Researcher: The starting design is a minibinder of 87 residues, and its target is a tail-completion protein from an unclassified Caudoviricetes phage.

Target sequence: MQENTKSVSEFLRAVKSEIEAAVNIDVELFKLPTSNSGASLSIGEISSVEKTGELFKVKLNILCECFVSLAESNPELVATEISMNIQEIVSVNSFGCTARPPESLSNAPMGEDDKNYFRGLTWDQELYVERFDIKAP

Starting binder sequence: SNMVRNFRGYRIEVEDASEREAVPLRILLVKAMAGAKKPTITADPEKKEVIIETDTGKKEILQLLNPNAKAEVFEKDGIKYLRIRYR

Computed backbone of the complex, before any changes:
Amino acid sequence: MQENTKSVSEFLRAVKSEIEAAVNIDVELFKLPTSNSGASLSIGEISSVEKTGELFKVKLNILCECFVSLAESNPELVATEISMNIQEIVSVNSFGCTARPPESLSNAPMGEDDKNYFRGLTWDQELYVERFDIKAP
Amino acid sequence: SNMVRNFRGYRIEVEDASEREAVPLRILLVKAMAGAKKPTITADPEKKEVIIETDTGKKEILQLLNPNAKAEVFEKDGIKYLRIRYR
Repeated sequence: MQENTKSVSEFLRAVKSEIEAAVNIDVELFKLPTSNSGASLSIGEISSVEKTGELFKVKLNILCECFVSLAESNPELVATEISMNIQEIVSVNSFGCTARPPESLSNAPMGEDDKNYFRGLTWDQELYVERFDIKAP
Repeated sequence: SNMVRNFRGYRIEVEDASEREAVPLRILLVKAMAGAKKPTITADPEKKEVIIETDTGKKEILQLLNPNAKAEVFEKDGIKYLRIRYR
């Protein structure tokens, strides 16, 4: 018998782990890593929370912002490749969780600063959890 | 936290945002840029909104919920700015 996802934090950690393993980049929750390339995974708006039986049905707006160093020979191409790999992962993977497929997914450049080129993914995530908990570890 | 980004002809400067306050702006940028190469950014100080209009005329709107937040759009020395101060 499979266990339900215990919390939103458990889901976020699972997403982080899967991206790190598949794309081989550092991922941080609610902040950017200090690596030459990496991503952050954050929650924007929580649009609803509904108790349904023993579970909570939550709807989250998720942001995954990735970056690469401008020292790369083609940082726009590398950032695009990273973001498309992440997009594939989040589109087909339930992360061992009771997660619905992402909705309203957008993938776009997010500009650059003096060190990095940025791309972002945002989507709406429906999830069923045993506890409602949105704090990062 | 502070953020500086060069973004589609704008220099975006964010001052004194908490991490949670910074995420909605970044989400707005992603959504606006999925369909725009030359966006137009405006700020409405009365409604406390940052508005990004896409090349196709669609508008993406960020509501600044922090009562102390102030957003400005201006041009200085040939550079377009979006500046948001949260304190």

How does the binder sit?

Modeller: Its first helix lies across the target's strands, with V23, I27, L29, V30 and K31 covering a patch that includes target L63, M110 and T122. Its first strand, carrying R5, N6 and F7, runs beside target M110 to E112. Binder R5 and R26 both form salt bridges with target E65. Every structure here, and every gain, loss or lack of effect, is a computed estimate rather than a measurement.

Researcher: Each trial alters the running best, beginning with this design. Take N6H+K31T. Binder N6 makes a backbone-to-backbone hydrogen bond with target E112, and K31 rests on target T122. What happens?

Modeller: The prediction is a large loss. H6 only grazes target G111, T31 finds no stable partner, and binder R26 leaves target L63. Both parts of the interface seem to loosen, though this trial cannot separate the two changes.

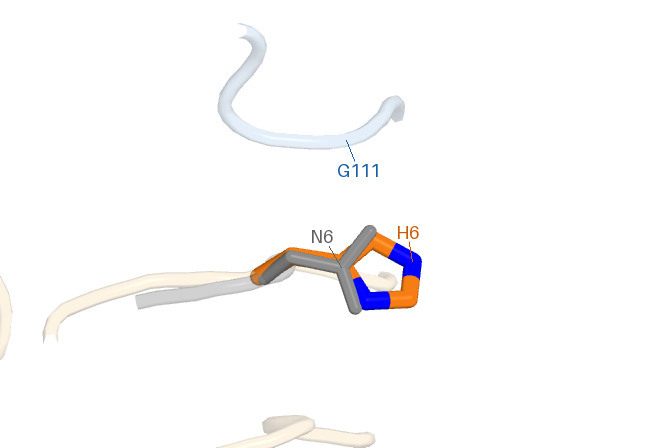
N6H near target G111, with the old side chain gray, the new one orange and the target's residues blue. Each close-up shows one of several predicted models, with close polar atoms joined by dashes; the description keeps to bonds found in a majority of the models.

Researcher: What about R5H? Besides its salt bridge, the arginine hydrogen-bonds to the target's M110 backbone and lies against F118.

Modeller: That is predicted to be very damaging. Histidine keeps the hydrogen bond and the F118 contact, and touches target D113, but the bridge to E65 disappears. A shorter, mostly uncharged side chain probably cannot serve that acidic partner.

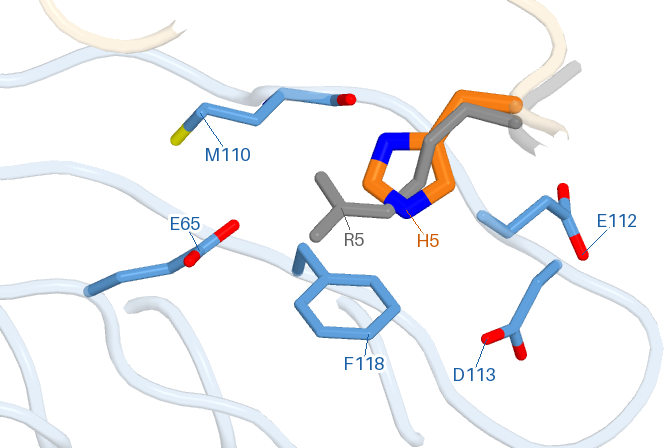
R5H with target E65, M110, E112, D113 and F118.

Researcher: And R5K, another positive residue in the place that reaches target E65, M110 and F118?

Modeller: It comes out behind in the prediction, though less far than histidine. Lysine bridges to E65 and touches target E112 and F118, but lacks the hydrogen bond to M110, and binder L29 loses M110 too. Charge seems to be only part of the job: arginine's broad guanidinium group can engage several partners at once.

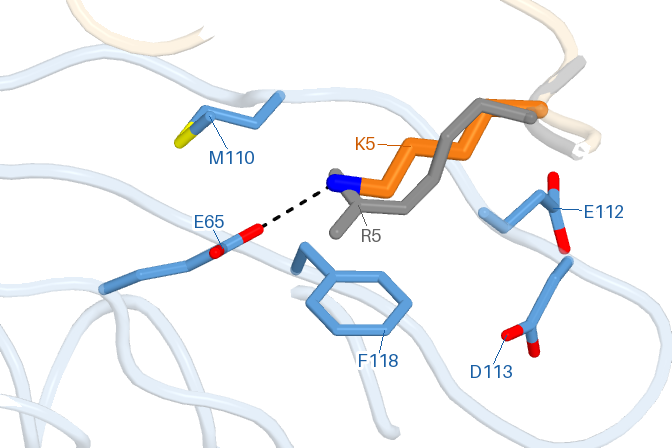
R5K beside target E65, M110, E112 and F118.

Researcher: On the helix, V23 contacts target S42 and L63, while V30 sits among target S106, M110, G120 and T122. How does V23L+V30T fare?

Modeller: It is predicted to weaken binding greatly. L23 holds no lasting contact, T30 retains only M110 and T122, and binder R26 comes off M110. Leucine may fit poorly, or threonine's hydroxyl may be unwelcome where a methyl group sat. Either could be responsible.

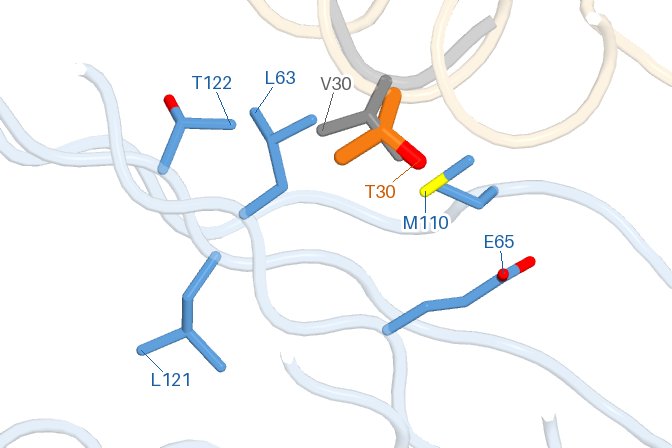
V30T with target L63, E65, M110, L121 and T122.

Researcher: Binder I27 nestles against target N61, L63 and T122. What does I27F do?

Modeller: It gives a predicted loss. The ring keeps those partners and adds target I43, G44 and I62. Binder E19 also reaches the target's K31, and R26 hydrogen-bonds to target S42. However, binder V23 and R26 both lose L63, and R26 loses M110. The bulky ring probably gains its contacts by displacing its neighbours.

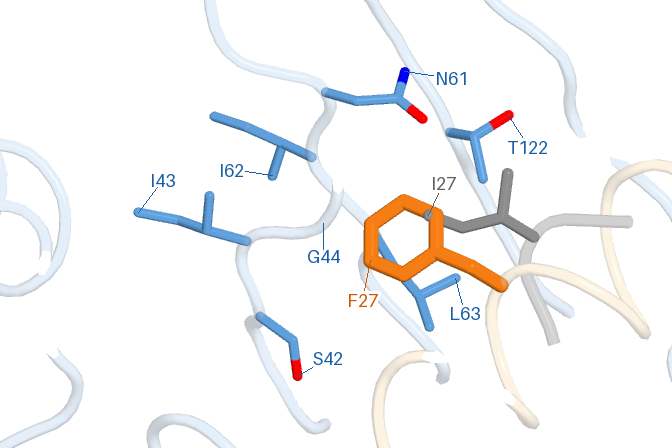
I27F among target I43, G44, N61, I62, L63 and T122.

Researcher: What about N6H alone, at the backbone pairing with target E112?

Modeller: That is predicted to be tolerated. The pairing survives, as a bond between main-chain atoms often can when the side chain changes. This suggests the earlier loss with N6H+K31T came from K31T or from the combination. With no gain here, the starting design remains the running best.

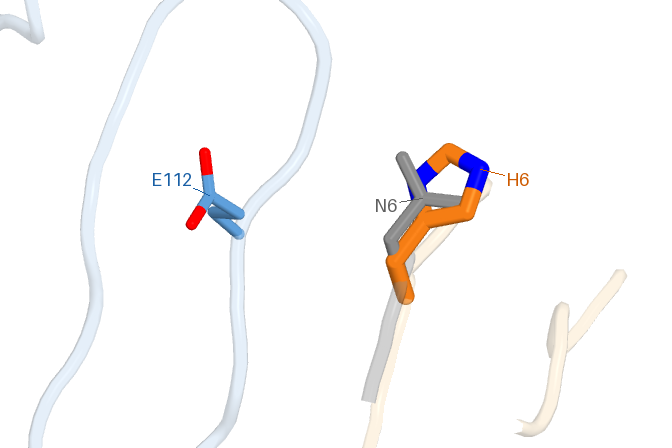
N6H next to target E112.

Researcher: How about V23S, where valine touches target S42 and L63?

Modeller: The prediction is essentially unchanged, so it is not kept. Serine hydrogen-bonds to S42, and binder E19 settles against target F30. The polar contact may offset the lost nonpolar packing.

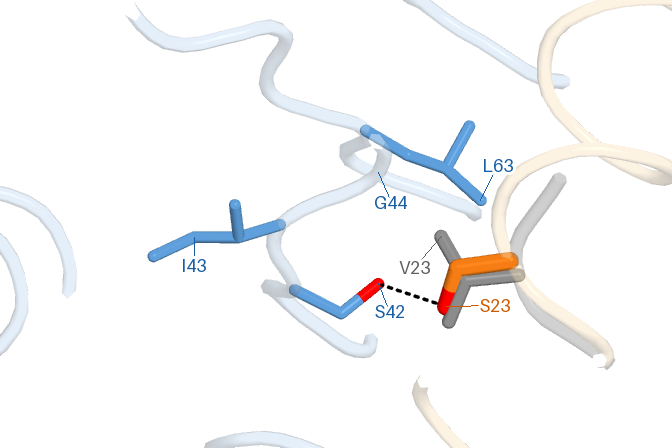
V23S with target S42, I43, G44 and L63.

Researcher: Binder A34 lies in a loop and only brushes target S106 and A108. What comes of A34L?

Modeller: It is predicted to weaken binding. Leucine merely skims those residues and target N107, while binder R5 loses its hydrogen bond to target M110 and L29 loses its contact there. The extra bulk may shift the binder without finding a pocket to fill.

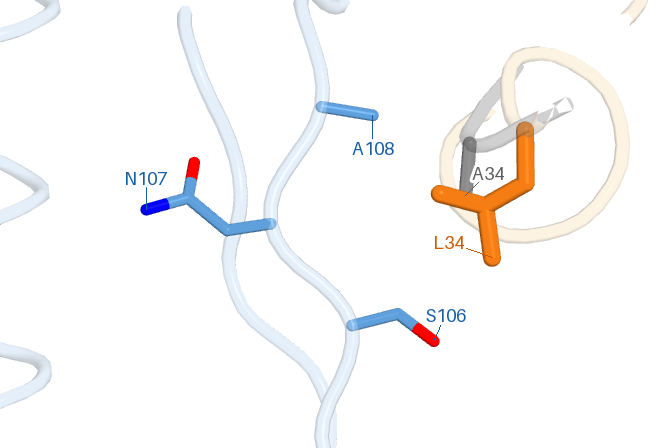
A34L near target S106, N107 and A108.

Researcher: And V30I, in the site formed by target S106, M110, G120 and T122?

Modeller: It comes out about level in the prediction. Isoleucine keeps all of those partners, while binder E19 picks up target F30 and V23 picks up target G44. The site apparently accepts a slightly larger branched, nonpolar residue without rewarding it, and the running best stays put.

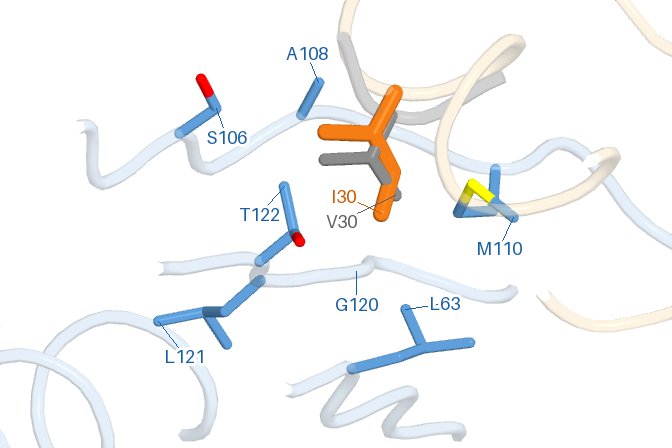
V30I among target S106, M110, G120 and T122.

Researcher: Consider R5M+K31Q. R5 engages target E65, M110 and F118, and K31 leans on target T122.

Modeller: The pair falls far behind in the prediction, and the binder adopts a different pose. M5 touches just M110, and Q31 hydrogen-bonds to target S42. Removing the bridge to E65 may help release the original arrangement, but both changes could contribute.

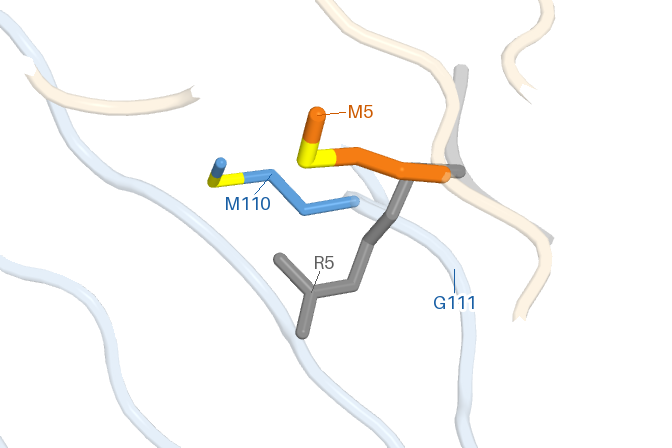
R5M with target M110 and G111, the old binder overlaid on the new pose.

Researcher: What does R5E do, putting an acid where arginine pairs with target E65?

Modeller: It brings a heavy predicted loss. Glutamate hardly reaches target G111 and E112, and binder N6 loses its backbone bond to E112, although V23 gains target G44. Repulsion from E65 and the acidic loop nearby probably pushes the strand away.

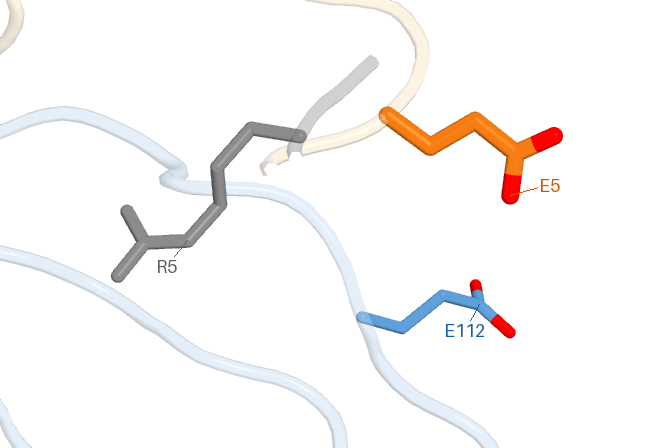
R5E near target E112, the old binder overlaid on the new pose.

Researcher: Binder R26 also bridges to target E65, and lies over L63 and M110. K31 contacts target T122. What about R26E+K31R?

Modeller: Together they are predicted to be severely damaging. R31 stays on T122 and adds a hydrogen bond to it, but E26 has no steady partner. Binder I27 also loses target N61, and L29 loses M110. Reversing the charge beside E65 is the likelier cause, though it is not tested alone.

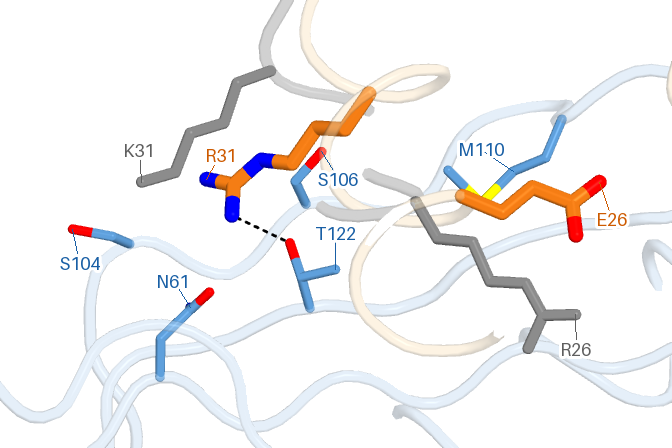
R26E+K31R with target N61, S104, S106, M110 and T122.

Researcher: How does R5M do by itself, replacing the arginine that spans target E65, M110 and F118?

Modeller: It is predicted to weaken binding sharply. Methionine lies against target G111 and F118 but makes neither the salt bridge nor the hydrogen bond, and binder F7 loses M110. Length and nonpolar packing appear insufficient, and this loss needs no accompanying K31Q.

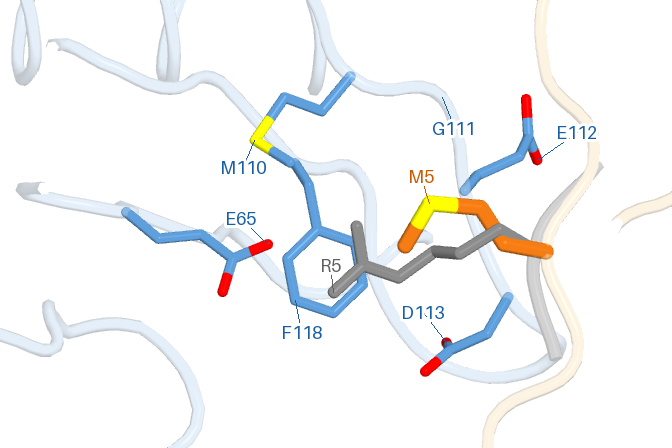
R5M with target E65, M110, G111 and F118.

Researcher: What happens with I27G, at the position facing target N61, L63 and T122?

Modeller: A large predicted loss follows. Glycine makes only glancing contact with L63. It probably leaves a hollow in the interface and may also destabilize the helix. Taken with phenylalanine, this suggests the site prefers a medium-sized side chain.

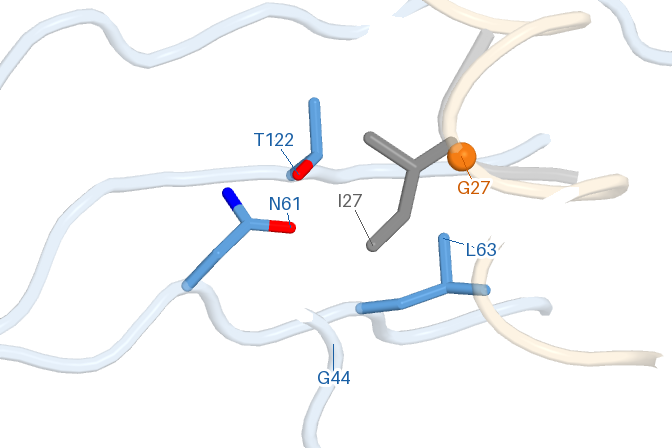
I27G facing target G44, N61, L63 and T122.

Researcher: And R5Y, exchanging arginine's contacts with target E65, M110 and F118 for whatever tyrosine offers?

Modeller: That ends up far behind in the prediction. Tyrosine hydrogen-bonds to E65 and touches M110, and binder M33 gains target P109. But binder N6 loses its pairing with target E112, and F7 and L29 both leave M110. A neutral hydrogen bond from a rigid ring seems a poor substitute for the salt bridge.

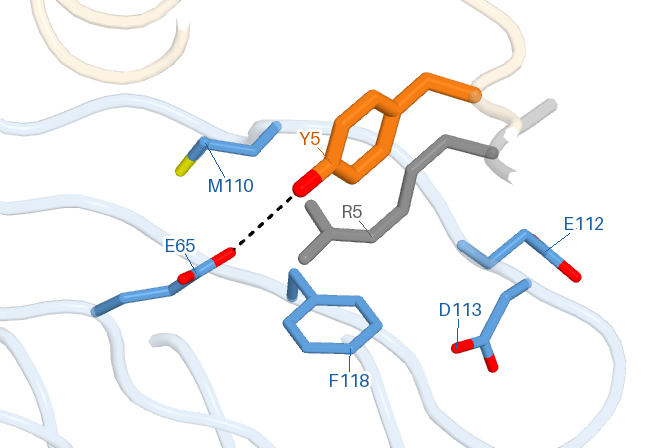
R5Y beside target E65, M110, E112 and F118.

Researcher: What about R5Y+R8L? R5 has those same partners, and binder R8, in a loop, lightly touches target P109.

Modeller: Here too the predicted loss is large. Y5 hydrogen-bonds to target E65 and rests on F118, L8 makes no persistent contact, and binder L29 loses target M110. Since R5Y is already so costly alone, this shows little about R8L except that it offers no rescue.

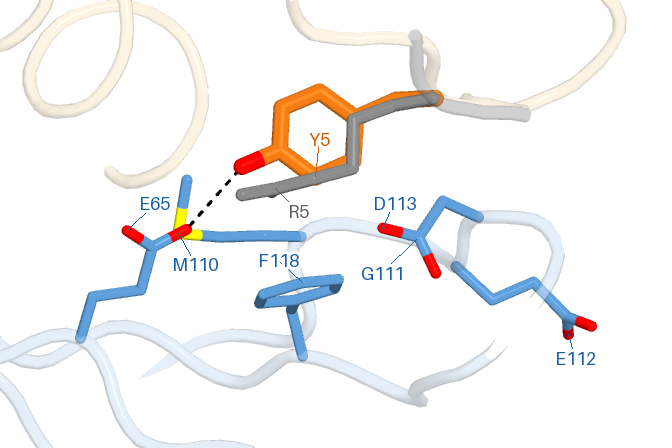
R5Y with target E65, M110, G111 and F118.

Researcher: Take N6R+L29A. N6 pairs with the backbone of target E112, and L29 lies against target M110. What is the result?

Modeller: The pair is predicted to be advantageous and becomes the running best. R6 keeps the backbone pairing, lies along E112, forms salt bridges with target E112 and D114, and hydrogen-bonds to the D113 backbone. A29 still touches M110, while binder E19 gains target F30 and P24 gains target G44. A long positive side chain suits this acidic loop and plausibly explains the gain, but neither change is isolated.

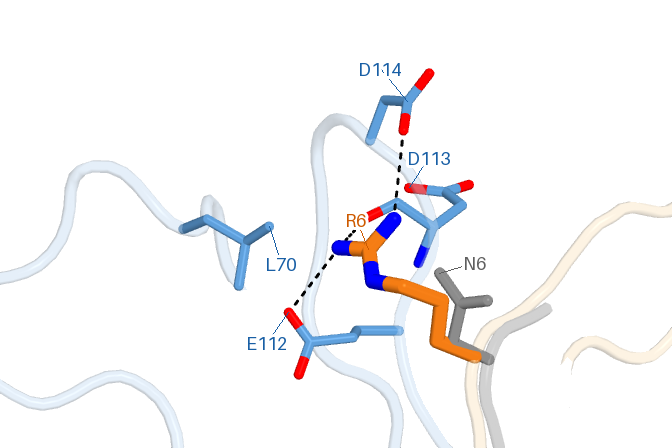
N6R with target L70, E112, D113 and D114.

Researcher: In that design, binder P24 sits on the helix against target G44. What does adding P24L do?

Modeller: It is predicted to strengthen binding, so it is carried forward as well. Leucine covers G44 and extends to target E45, although binder E19 loses target F30. Glycine leaves room for a larger neighbour, which leucine probably uses. Replacing proline may also steady the helix.

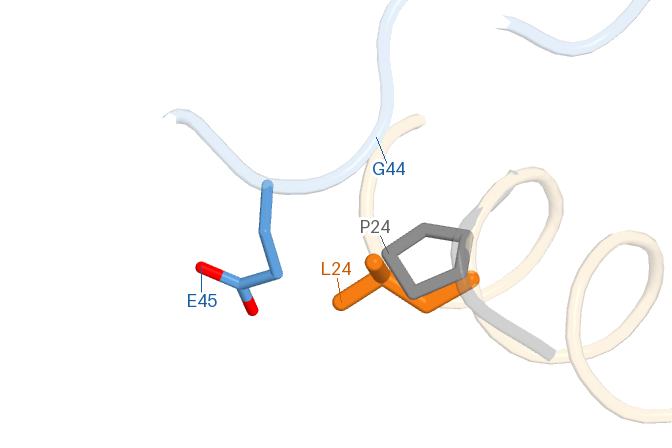
P24L against target G44 and E45.

Researcher: Which design is best overall?

Modeller: The one carrying N6R+L29A+P24L. It comes out far ahead of the start in the prediction, and its interface is modelled with confidence.

Final binder sequence: SNMVRRFRGYRIEVEDASEREAVLLRILAVKAMAGAKKPTITADPEKKEVIIETDTGKKEILQLLNPNAKAEVFEKDGIKYLRIRYR

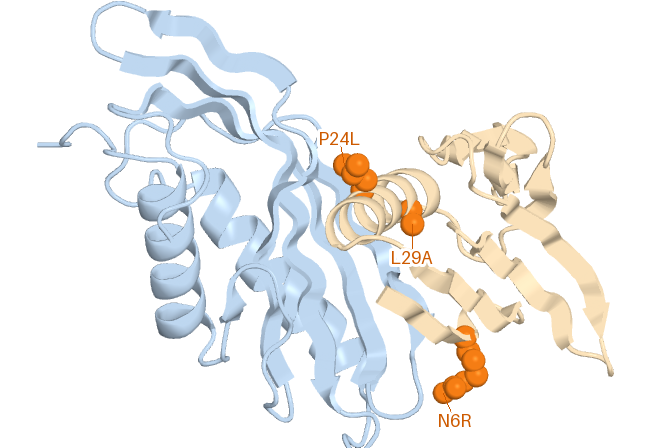
The final complex, with the target pale blue, the binder pale orange and the side chains that differ from the start as orange spheres.

Researcher: So what does this target want from a binder?

Modeller: The predictions favor positive side chains toward its acidic residues and well-fitted nonpolar ones across its strands. Binder position 5 needs arginine, which combines a salt bridge to target E65 with a hydrogen bond to the M110 backbone. Even lysine falls short. R26 shares E65, and R6 engages the target's E112 to D114 loop, though the evidence for both comes from paired changes.

On the helix, the predictions favor isoleucine at 27, valine or isoleucine at 30, and leucine at 24, covering target L63, T122, M110 and G44. Position 23 accepts valine or serine, and alanine at 29 suffices alongside R6. Lysine is the cautious choice at 31, since every pair that replaces it is predicted to lose.

They argue against acids facing target E65, glycine or an aromatic ring at binder 27, and leucine at 34. Extra contacts appear to be worth little when they cost the binder its hold on target L63 and M110.